The starting design was a 75-residue helical minibinder, modelled with its first two helices and its N-terminal loop against the target, hydroxyisourate hydrolase.

Target sequence: MSAGLTTHVLDTSQEGPASGVEVTLQRVDRSGETETLTAGTTNDDGRLDEPLLGPDEMESGTYQLVFDVGRYYRDGPGGSSFLETVPVRFVIDEPDEQYHVPLLLSPGGYTTYRGS

Starting binder sequence: GPKYEASPEAIRIIENGLRRAVEYFARERRADPEGAEEYIRRVMRMLRKYLGASPEALRRMEERLLRFAEEAYSQ

Predicted starting complex, target first:
């Protein structure tokens, strides 16, 4: 598997991928301040059309994904927006590896994890 | 060999999150046992299609979730 950073958004309440979720990738410095590196919007499969980081862009450091779920929820059939953003802060310390960091939306919460 | 986007550890984490969702329905939304079973079966159908996980692991997860839902609604 080639190195890179990817995500996948699934919505258990809608029985499928969460399409149209804005995802922002940030680098986090030692003071905790963030710098936006890239952003994308999930496609019909709940994925981004391009990796958030390609193999040549992988560097060790602290990163944060920000999922704009509030806009997604408001645009959906429920119209609810209790959650606005879901930040997931994580470390890449082996930049030659694949990092898959998905978001699973559920009633009452969410789950995130590192995939394979 | 079979490499999956969701590892066995990821499967456990996902299952724990789904258990929380079932508990949420039992306590906060007053879903009946049939509603919880329907939710579980719908979610598992979705995970089989989109998650990238072992079919056997997902089958076992579904069995465990259904048993958990029965226990959560028993008084």
């Amino acid at each position: 598997m080639s190195a890179g950073l990817t995500t996948h958004v699934l919505d258990t309440s809608q029985e499928g991928p969460a399409s149209g979720v804005e995802v922002t990738l940030q680098r986090v410095d030692r003071s905790g301040e963030t710098e936006t590196l890239t952003a994308g919007t999930t496609n019909d499969d709940g994925r981004l059309d391009e990796p958030l980081l390609g193999p040549d862009e992988m560097e060790s450091g602290t990163y944060q994904l920000v999922f704009d779920v509030g806009r997604y929820y408001r645009d959906g059939p429920g119209g609810s927006s209790f959650l606005e953003t879901v930040p997931v802060r994580f470390v890449i310390d082996e930049p030659d590896e694949q990092y898959h960091v998905p978001l699973l939306l559920s009633p009452g919460g969410y789950t995130t994890y590192r995939g394979s | 060999g079979p490499k999956y986007e969701a590892s066995p550890e990821a499967i456990r984490i996902i299952e724990n999150g789904l258990r929380r969702a079932v508990e949420y329905f039992a306590r906060e939304r007053r879903a009946d046992p049939e509603g919880a079973e329907e939710y579980i079966r719908r979610v598992m159908r979705m995970l089989r299609k989109y998650l990238g996980a072992s079919p056997e692991a997902l089958r076992r997860m579904e069995e465990r979730l259904l048993r958990f839902a029965e226990e959560a609604y028993s008084q």

On binder helix 1, Ala10, Ile13 and Ile14 gathered around target Tyr113, while Tyr24 and Phe25 lay against target Pro107. Helix 2 followed the target stretch from Leu10 to Pro17: binder Tyr39 hydrogen-bonded to Thr12, Arg42 and Arg45 formed salt bridges with Glu15, and Met46 and Tyr50 covered Leu10 and Gly16. In the binder's loop, Glu5 reached target Arg47, His100 and Ser116. All structures and binding changes here were computed rather than measured, and reflect how a model rated each variant's interface.

The first candidate changed Leu18 to Glu and Arg42 to Ile, and the predicted verdict was a badly impaired binder. The model could not place it reliably. Leu18 had only grazed target Thr12, but Arg42 had paired with target Glu15, which isoleucine cannot do. Either that loss or the new charge on helix 1 may have been responsible.

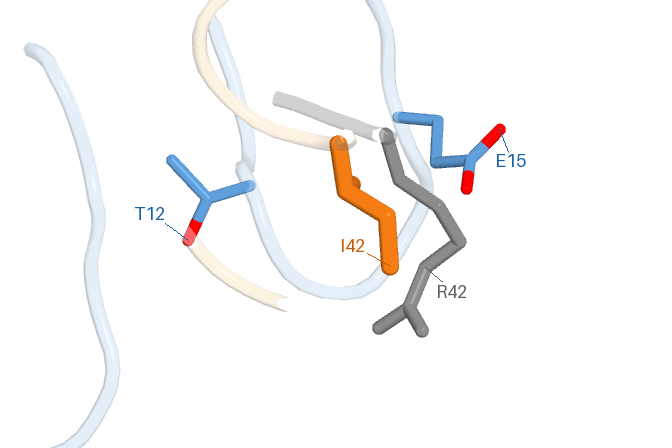
Arg42 to Ile near target Thr12 and Glu15, with the old side chain gray, the new one orange and target residues blue, as in all close-ups. Each close-up shows one of several predicted models, with close polar atoms joined by dashes; the discussion ignores those that don't recur across predictions.

With Ile14 changed to Thr and Leu18 to Met, the binder was predicted to bind far worse than the current lead, still the starting design. No dependable pose emerged. Threonine offers less nonpolar surface to the target Tyr113 ring than Ile14 did, a plausible cost, though Met18 could have contributed.

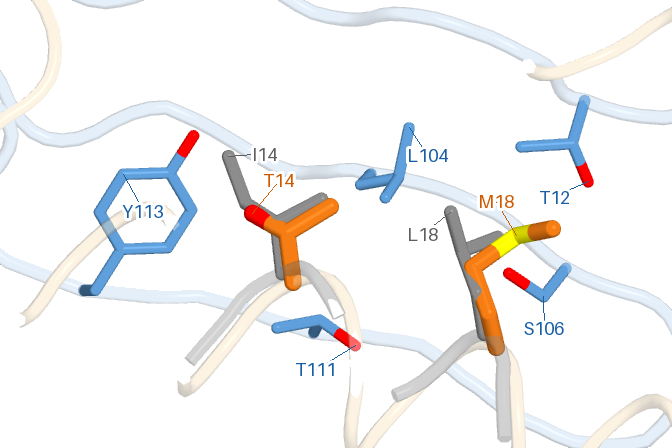
Ile14 to Thr and Leu18 to Met beside target Thr12, Leu104 and Tyr113.

The calculations indicated that Ala21 to Leu, Val43 to Trp and Arg45 to Ala together disfavored complex formation. Leu21 gained packing against target Pro107, but Trp43 only brushed Thr12, where valine had packed, and Ala45 gave up the Glu15 salt bridge. Binder Tyr39 also lost its hold on Thr12, and Tyr24 on Pro107, suggesting that the added bulk displaced its neighbors.

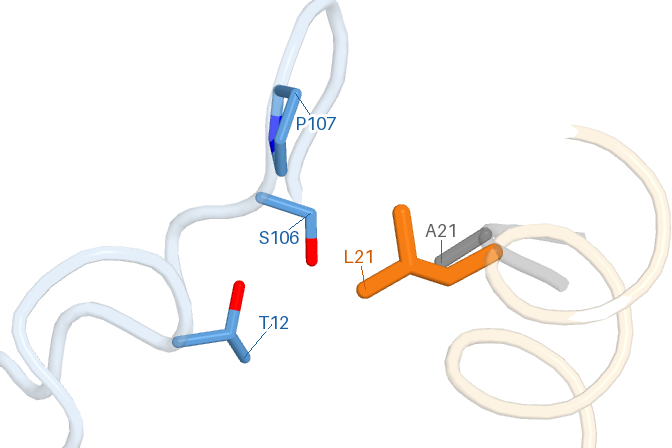
Ala21 to Leu near target Thr12, Ser106 and Pro107.

For Val43 to Ser with Tyr50 to Ile, the predicted verdict was an improved binder, and this became the current lead. Ser43 still packed against target Thr12. Ile50 traded target Gly16 and Pro17 for His8 while keeping Leu10, so a compact side chain may have suited that strand. Binder Pro2 picked up target Arg47, and Tyr4 picked up Met1. The gain came despite the loss of the salt bridges from binder Glu5 and Arg42.

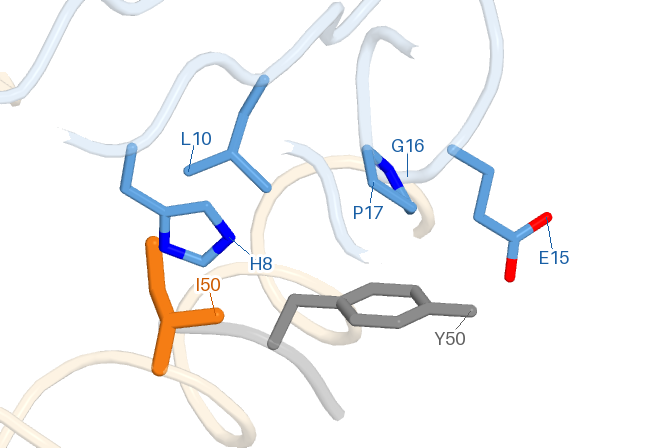
Tyr50 to Ile among target His8, Leu10, Gly16 and Pro17.

Next to the current lead, the candidate with Pro2 to Arg and Ile13 to Ala was expected to bind far worse. Arg2 kept the backbone hydrogen bond to target Arg47 but lost the packing, and brought like charges together. Ala13 no longer reached target Tyr113, and binder Tyr4 slipped off Met1 and Ser116. Either substitution could explain the decline.

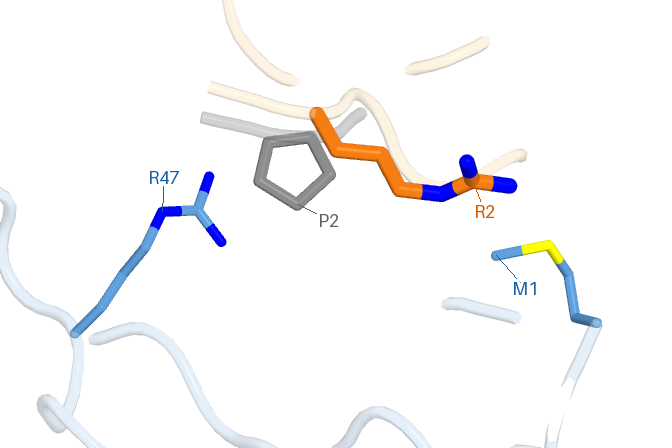
Pro2 to Arg beside target Met1 and Arg47.

Changing Glu5 to His and Leu51 to Ile made complex formation less favorable in the model. His5 kept and added to the backbone hydrogen bonding with target Ser116, and position 51 remained marginal to Tyr113. However, binder Pro2 let go of target Arg47 and Tyr4 of Met1, so the cost may have lain in the seating of the loop.

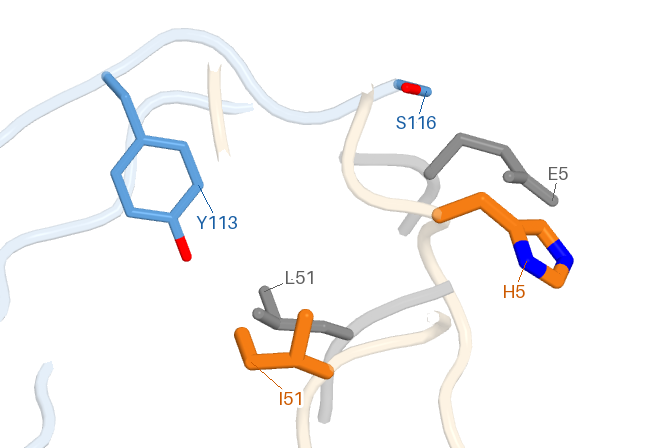
Glu5 to His and Leu51 to Ile with target Tyr113 and Ser116.

The candidate combining Glu5 to Asp, Ile14 to Leu and Phe25 to Tyr came out as a severely impaired binder in the prediction, with no trustworthy placement. Each substitution was conservative. Yet leucine branches differently from Ile14, which had fitted against target Leu104 and Tyr113, and tyrosine added a hydroxyl near Pro107. Neither effect could be separated from the shortening of Glu5.

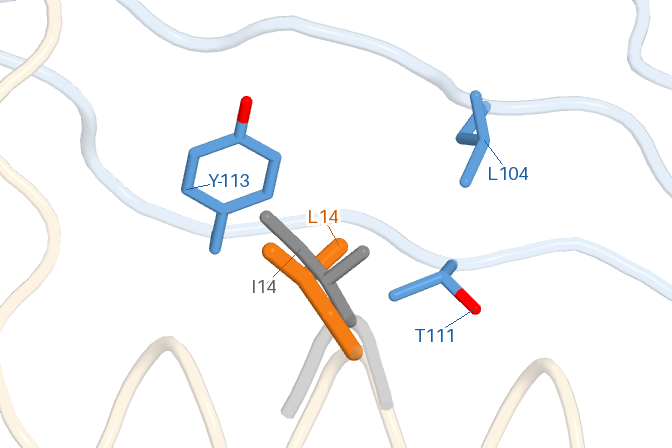
Ile14 to Leu against target Leu104, Thr111 and Tyr113.

Set against the current lead, Tyr4 to Pro, Glu5 to Pro and Gly35 to Ala gave far weaker predicted binding. The complex was left unresolved. Tyr4 had spread across target Met1, Gln98, His100 and Ser116, a span proline cannot cover. Consecutive prolines also restrict the loop, where Glu5 had bonded to the Ser116 backbone. Gly35 had made no lasting target contact.

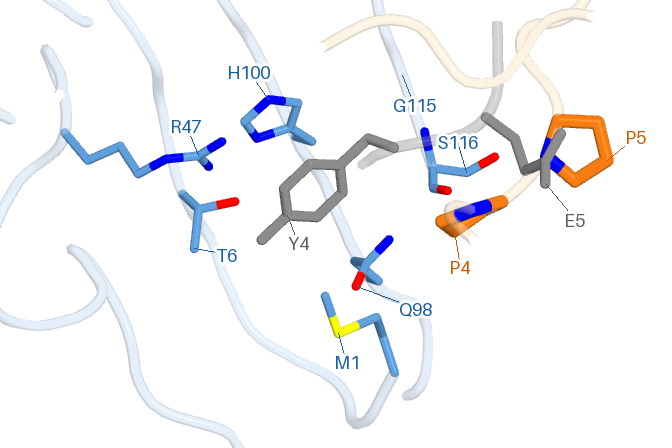
Tyr4 to Pro and Glu5 to Pro, laid onto the earlier design's pose, near target Met1, Gln98, His100 and Ser116.

The calculations indicated that Arg42 to Tyr with Ile50 to Thr strongly disfavored the complex, and they settled on no clear arrangement. Tyrosine removed a positive charge beside target Glu15, while threonine shortened the side chain resting on His8 and Leu10. Both changes may have loosened helix 2.

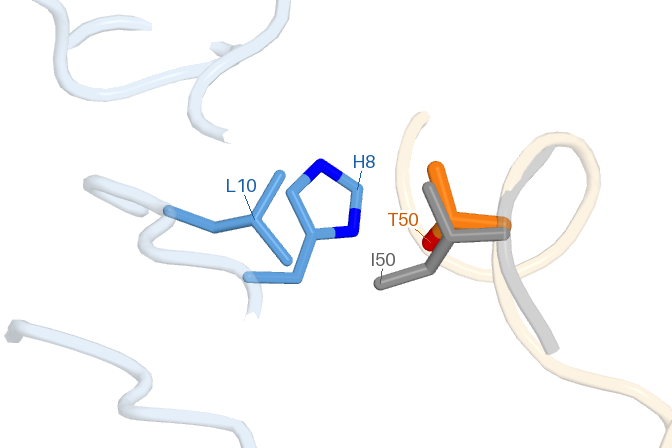
Ile50 to Thr, laid onto the earlier design's pose, beside target His8 and Leu10.

For Ala10 to Leu, Ala21 to Ser and Ser43 to Leu, the computed verdict was a much poorer binder. Its position on the target was uncertain. Ala10 and Ser43 had already packed against target Tyr113 and Thr12, respectively, so leucines may have crowded those sites. Ala21 had only skimmed target Ser106 and Pro107.

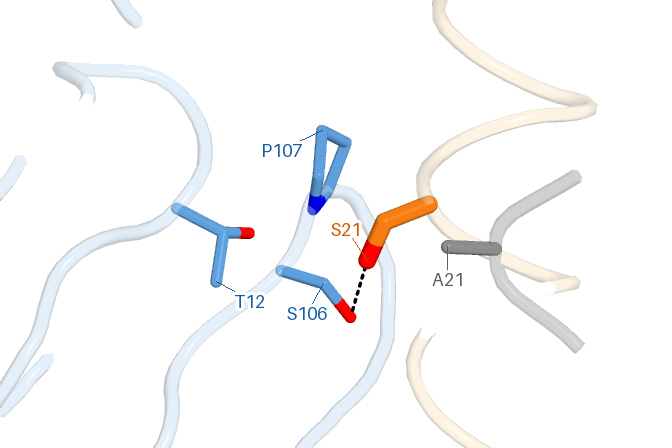
Ala21 to Ser near target Thr12, Ser106 and Pro107.

Compared with the current lead, the candidate with Tyr4 to Arg and Ala10 to Gln was predicted to bind far worse. No credible pose was found. It replaced the aromatic ring lying on target Gln98 and His100 with a flexible, charged chain, and put a larger polar group against Tyr113. Either could have spoiled a close fit.

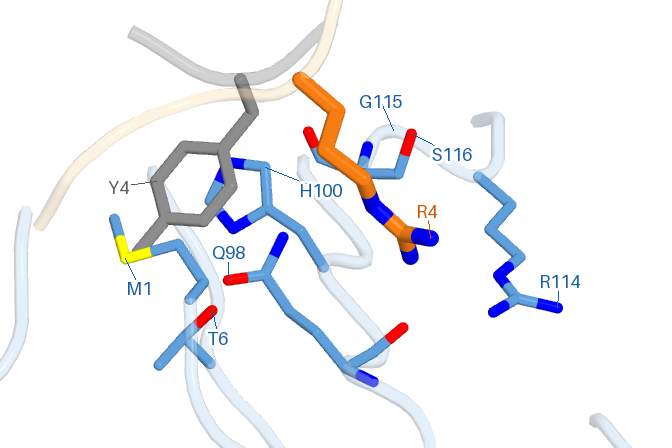
Tyr4 to Arg, laid onto the earlier design's pose, among target Met1, Gln98, His100 and Ser116.

In the calculations, Leu18 to Tyr with Arg45 to Asn weighed heavily against complex formation. The binder had no well-defined docking position. Asparagine could not reproduce the Arg45 salt bridge to target Glu15. Leu18 had scarcely met target Thr12, so any harm from tyrosine there may have involved the binder's own packing.

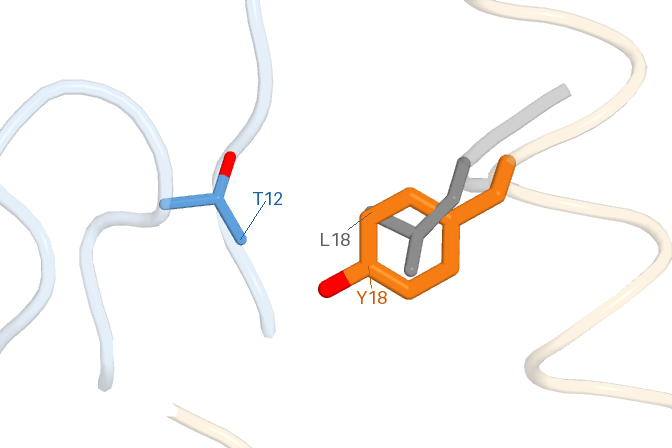
Leu18 to Tyr near target Thr12.

The single substitution Ser74 to Ala drew a predicted verdict of impaired binding. Neither residue, on helix 3, made steady contact with the target. Binder Tyr4 and Glu5 both lost target Ser116, but the contacts did not explain how so remote a change did this.

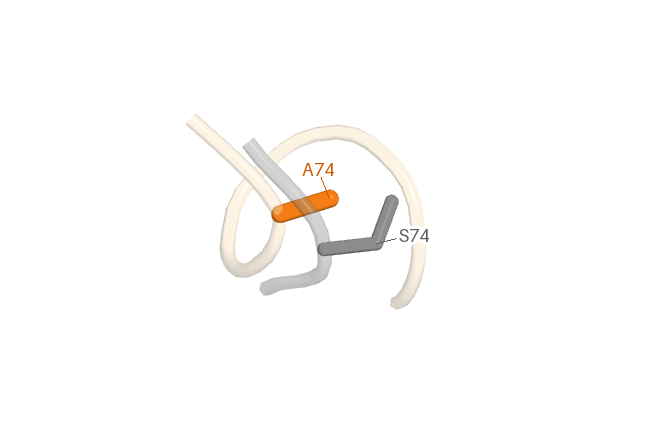
Ser74 to Ala, with no target residue close enough to be drawn.

The candidate with Phe25 to Leu, Met46 to Leu and Ile50 to Glu was predicted to bind far better than the current lead, and replaced it. Leu25 stayed on target Pro107. Leu46 kept target Leu10, Glu15 and Gly16 and regained Thr12, which methionine had reached in the starting design. Glu50 packed on His8 and Leu10, perhaps using its methylene groups while leaving its charge exposed. Binder Glu5 gained packing and a hydrogen bond with target His100, although the Pro2 contacts with Arg47 and the Tyr4 contact with Met1 disappeared. No substitution could be credited alone.

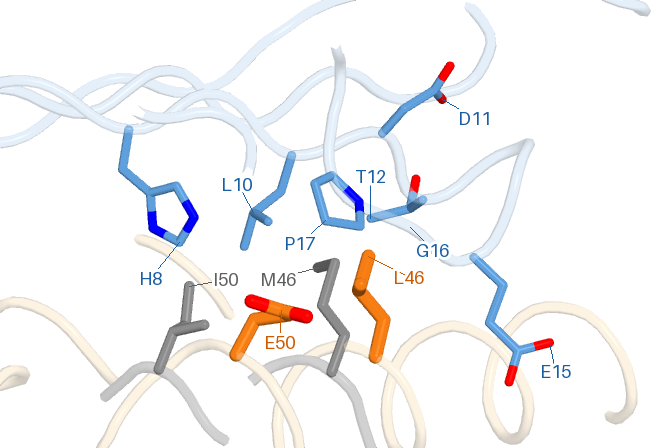
Met46 to Leu and Ile50 to Glu along target His8, Leu10, Thr12, Glu15 and Gly16.

The calculations indicated that Tyr39 to Lys, Arg45 to Asn and Leu46 to Asp sharply disfavored complex formation. No convincing complex formed. The substitutions removed the tyrosine spanning target Thr12 and Pro107, deleted the salt bridge to Glu15, and put a carboxylate beside that acidic residue in place of leucine. All were plausible liabilities.

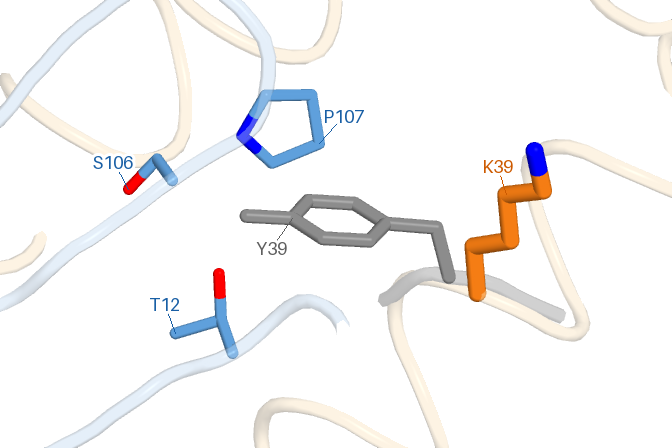
Tyr39 to Lys, laid onto the earlier design's pose, near target Thr12, Ser106 and Pro107.

For Glu5 to Pro alone, the predicted verdict was an improved binder, which became the current lead. Pro5 gave up the hydrogen bonds to target His100 and Ser116 and only grazed Gly115. Meanwhile, binder Pro2 recovered its backbone bond to target Arg47, and Tyr4 gained Met1 and Gln98. Proline may have stiffened the loop in a shape that presented those neighbors well. This also suggested that the earlier double-proline candidate suffered more from losing Tyr4, though its background differed.

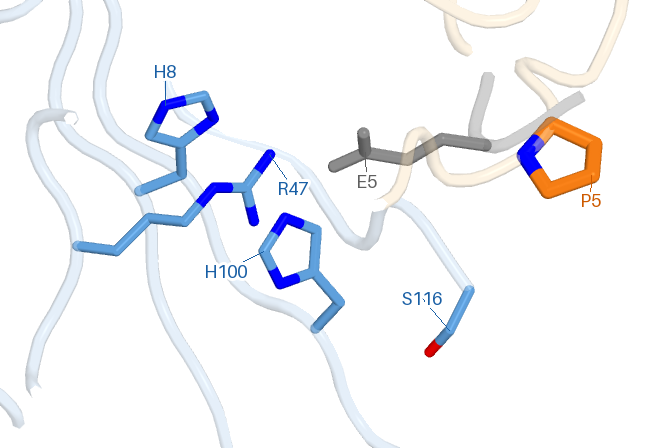
Glu5 to Pro with target His8, Arg47, His100 and Ser116.

That candidate was the best overall, with a confidently modelled interface and far better predicted binding than the start. It carried Glu5 to Pro, Phe25 to Leu, Val43 to Ser, Met46 to Leu and Tyr50 to Glu.

Final binder sequence: GPKYPASPEAIRIIENGLRRAVEYLARERRADPEGAEEYIRRSMRLLRKELGASPEALRRMEERLLRFAEEAYSQ

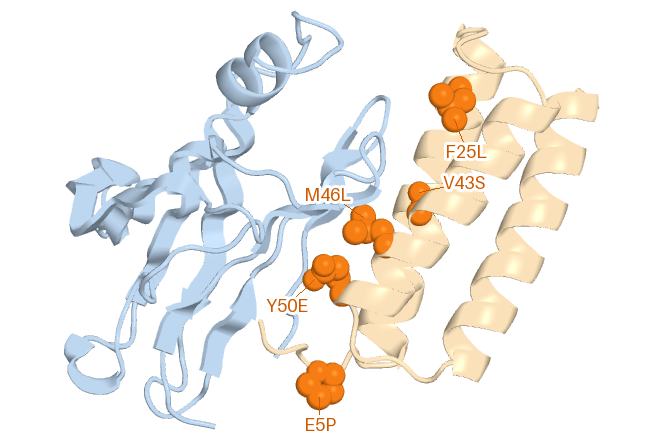
The whole final complex, with the target pale blue, the binder pale orange and side chains that differ from the start as orange spheres.

For this target, the predictions favored nonpolar helix 1 side chains around target Tyr113, with a small Ala10 beside Ile13 and Ile14, and binder Tyr24 and Leu25 over Pro107. On helix 2, they favored Tyr39 and a small residue at 43 against target Thr12, arginines at 42 and 45 by Glu15, leucine at 46 over Leu10, and a side chain at 50 able to reach His8, which could be polar. In the loop, the preferred arrangement had Pro2 at target Arg47, an aromatic Tyr4 across Met1, Gln98 and His100, and proline at 5.

The predictions argued against bulk at binder positions 10 and 43, smaller side chains at 13 and 14, an acid at 46, and replacing Tyr4, Leu18, Tyr39 or either arginine. Those warnings all came from combined substitutions, so each remained an inference. Salt bridges and hydrogen bonds alone were an incomplete guide, since predicted binding sometimes improved as they were lost.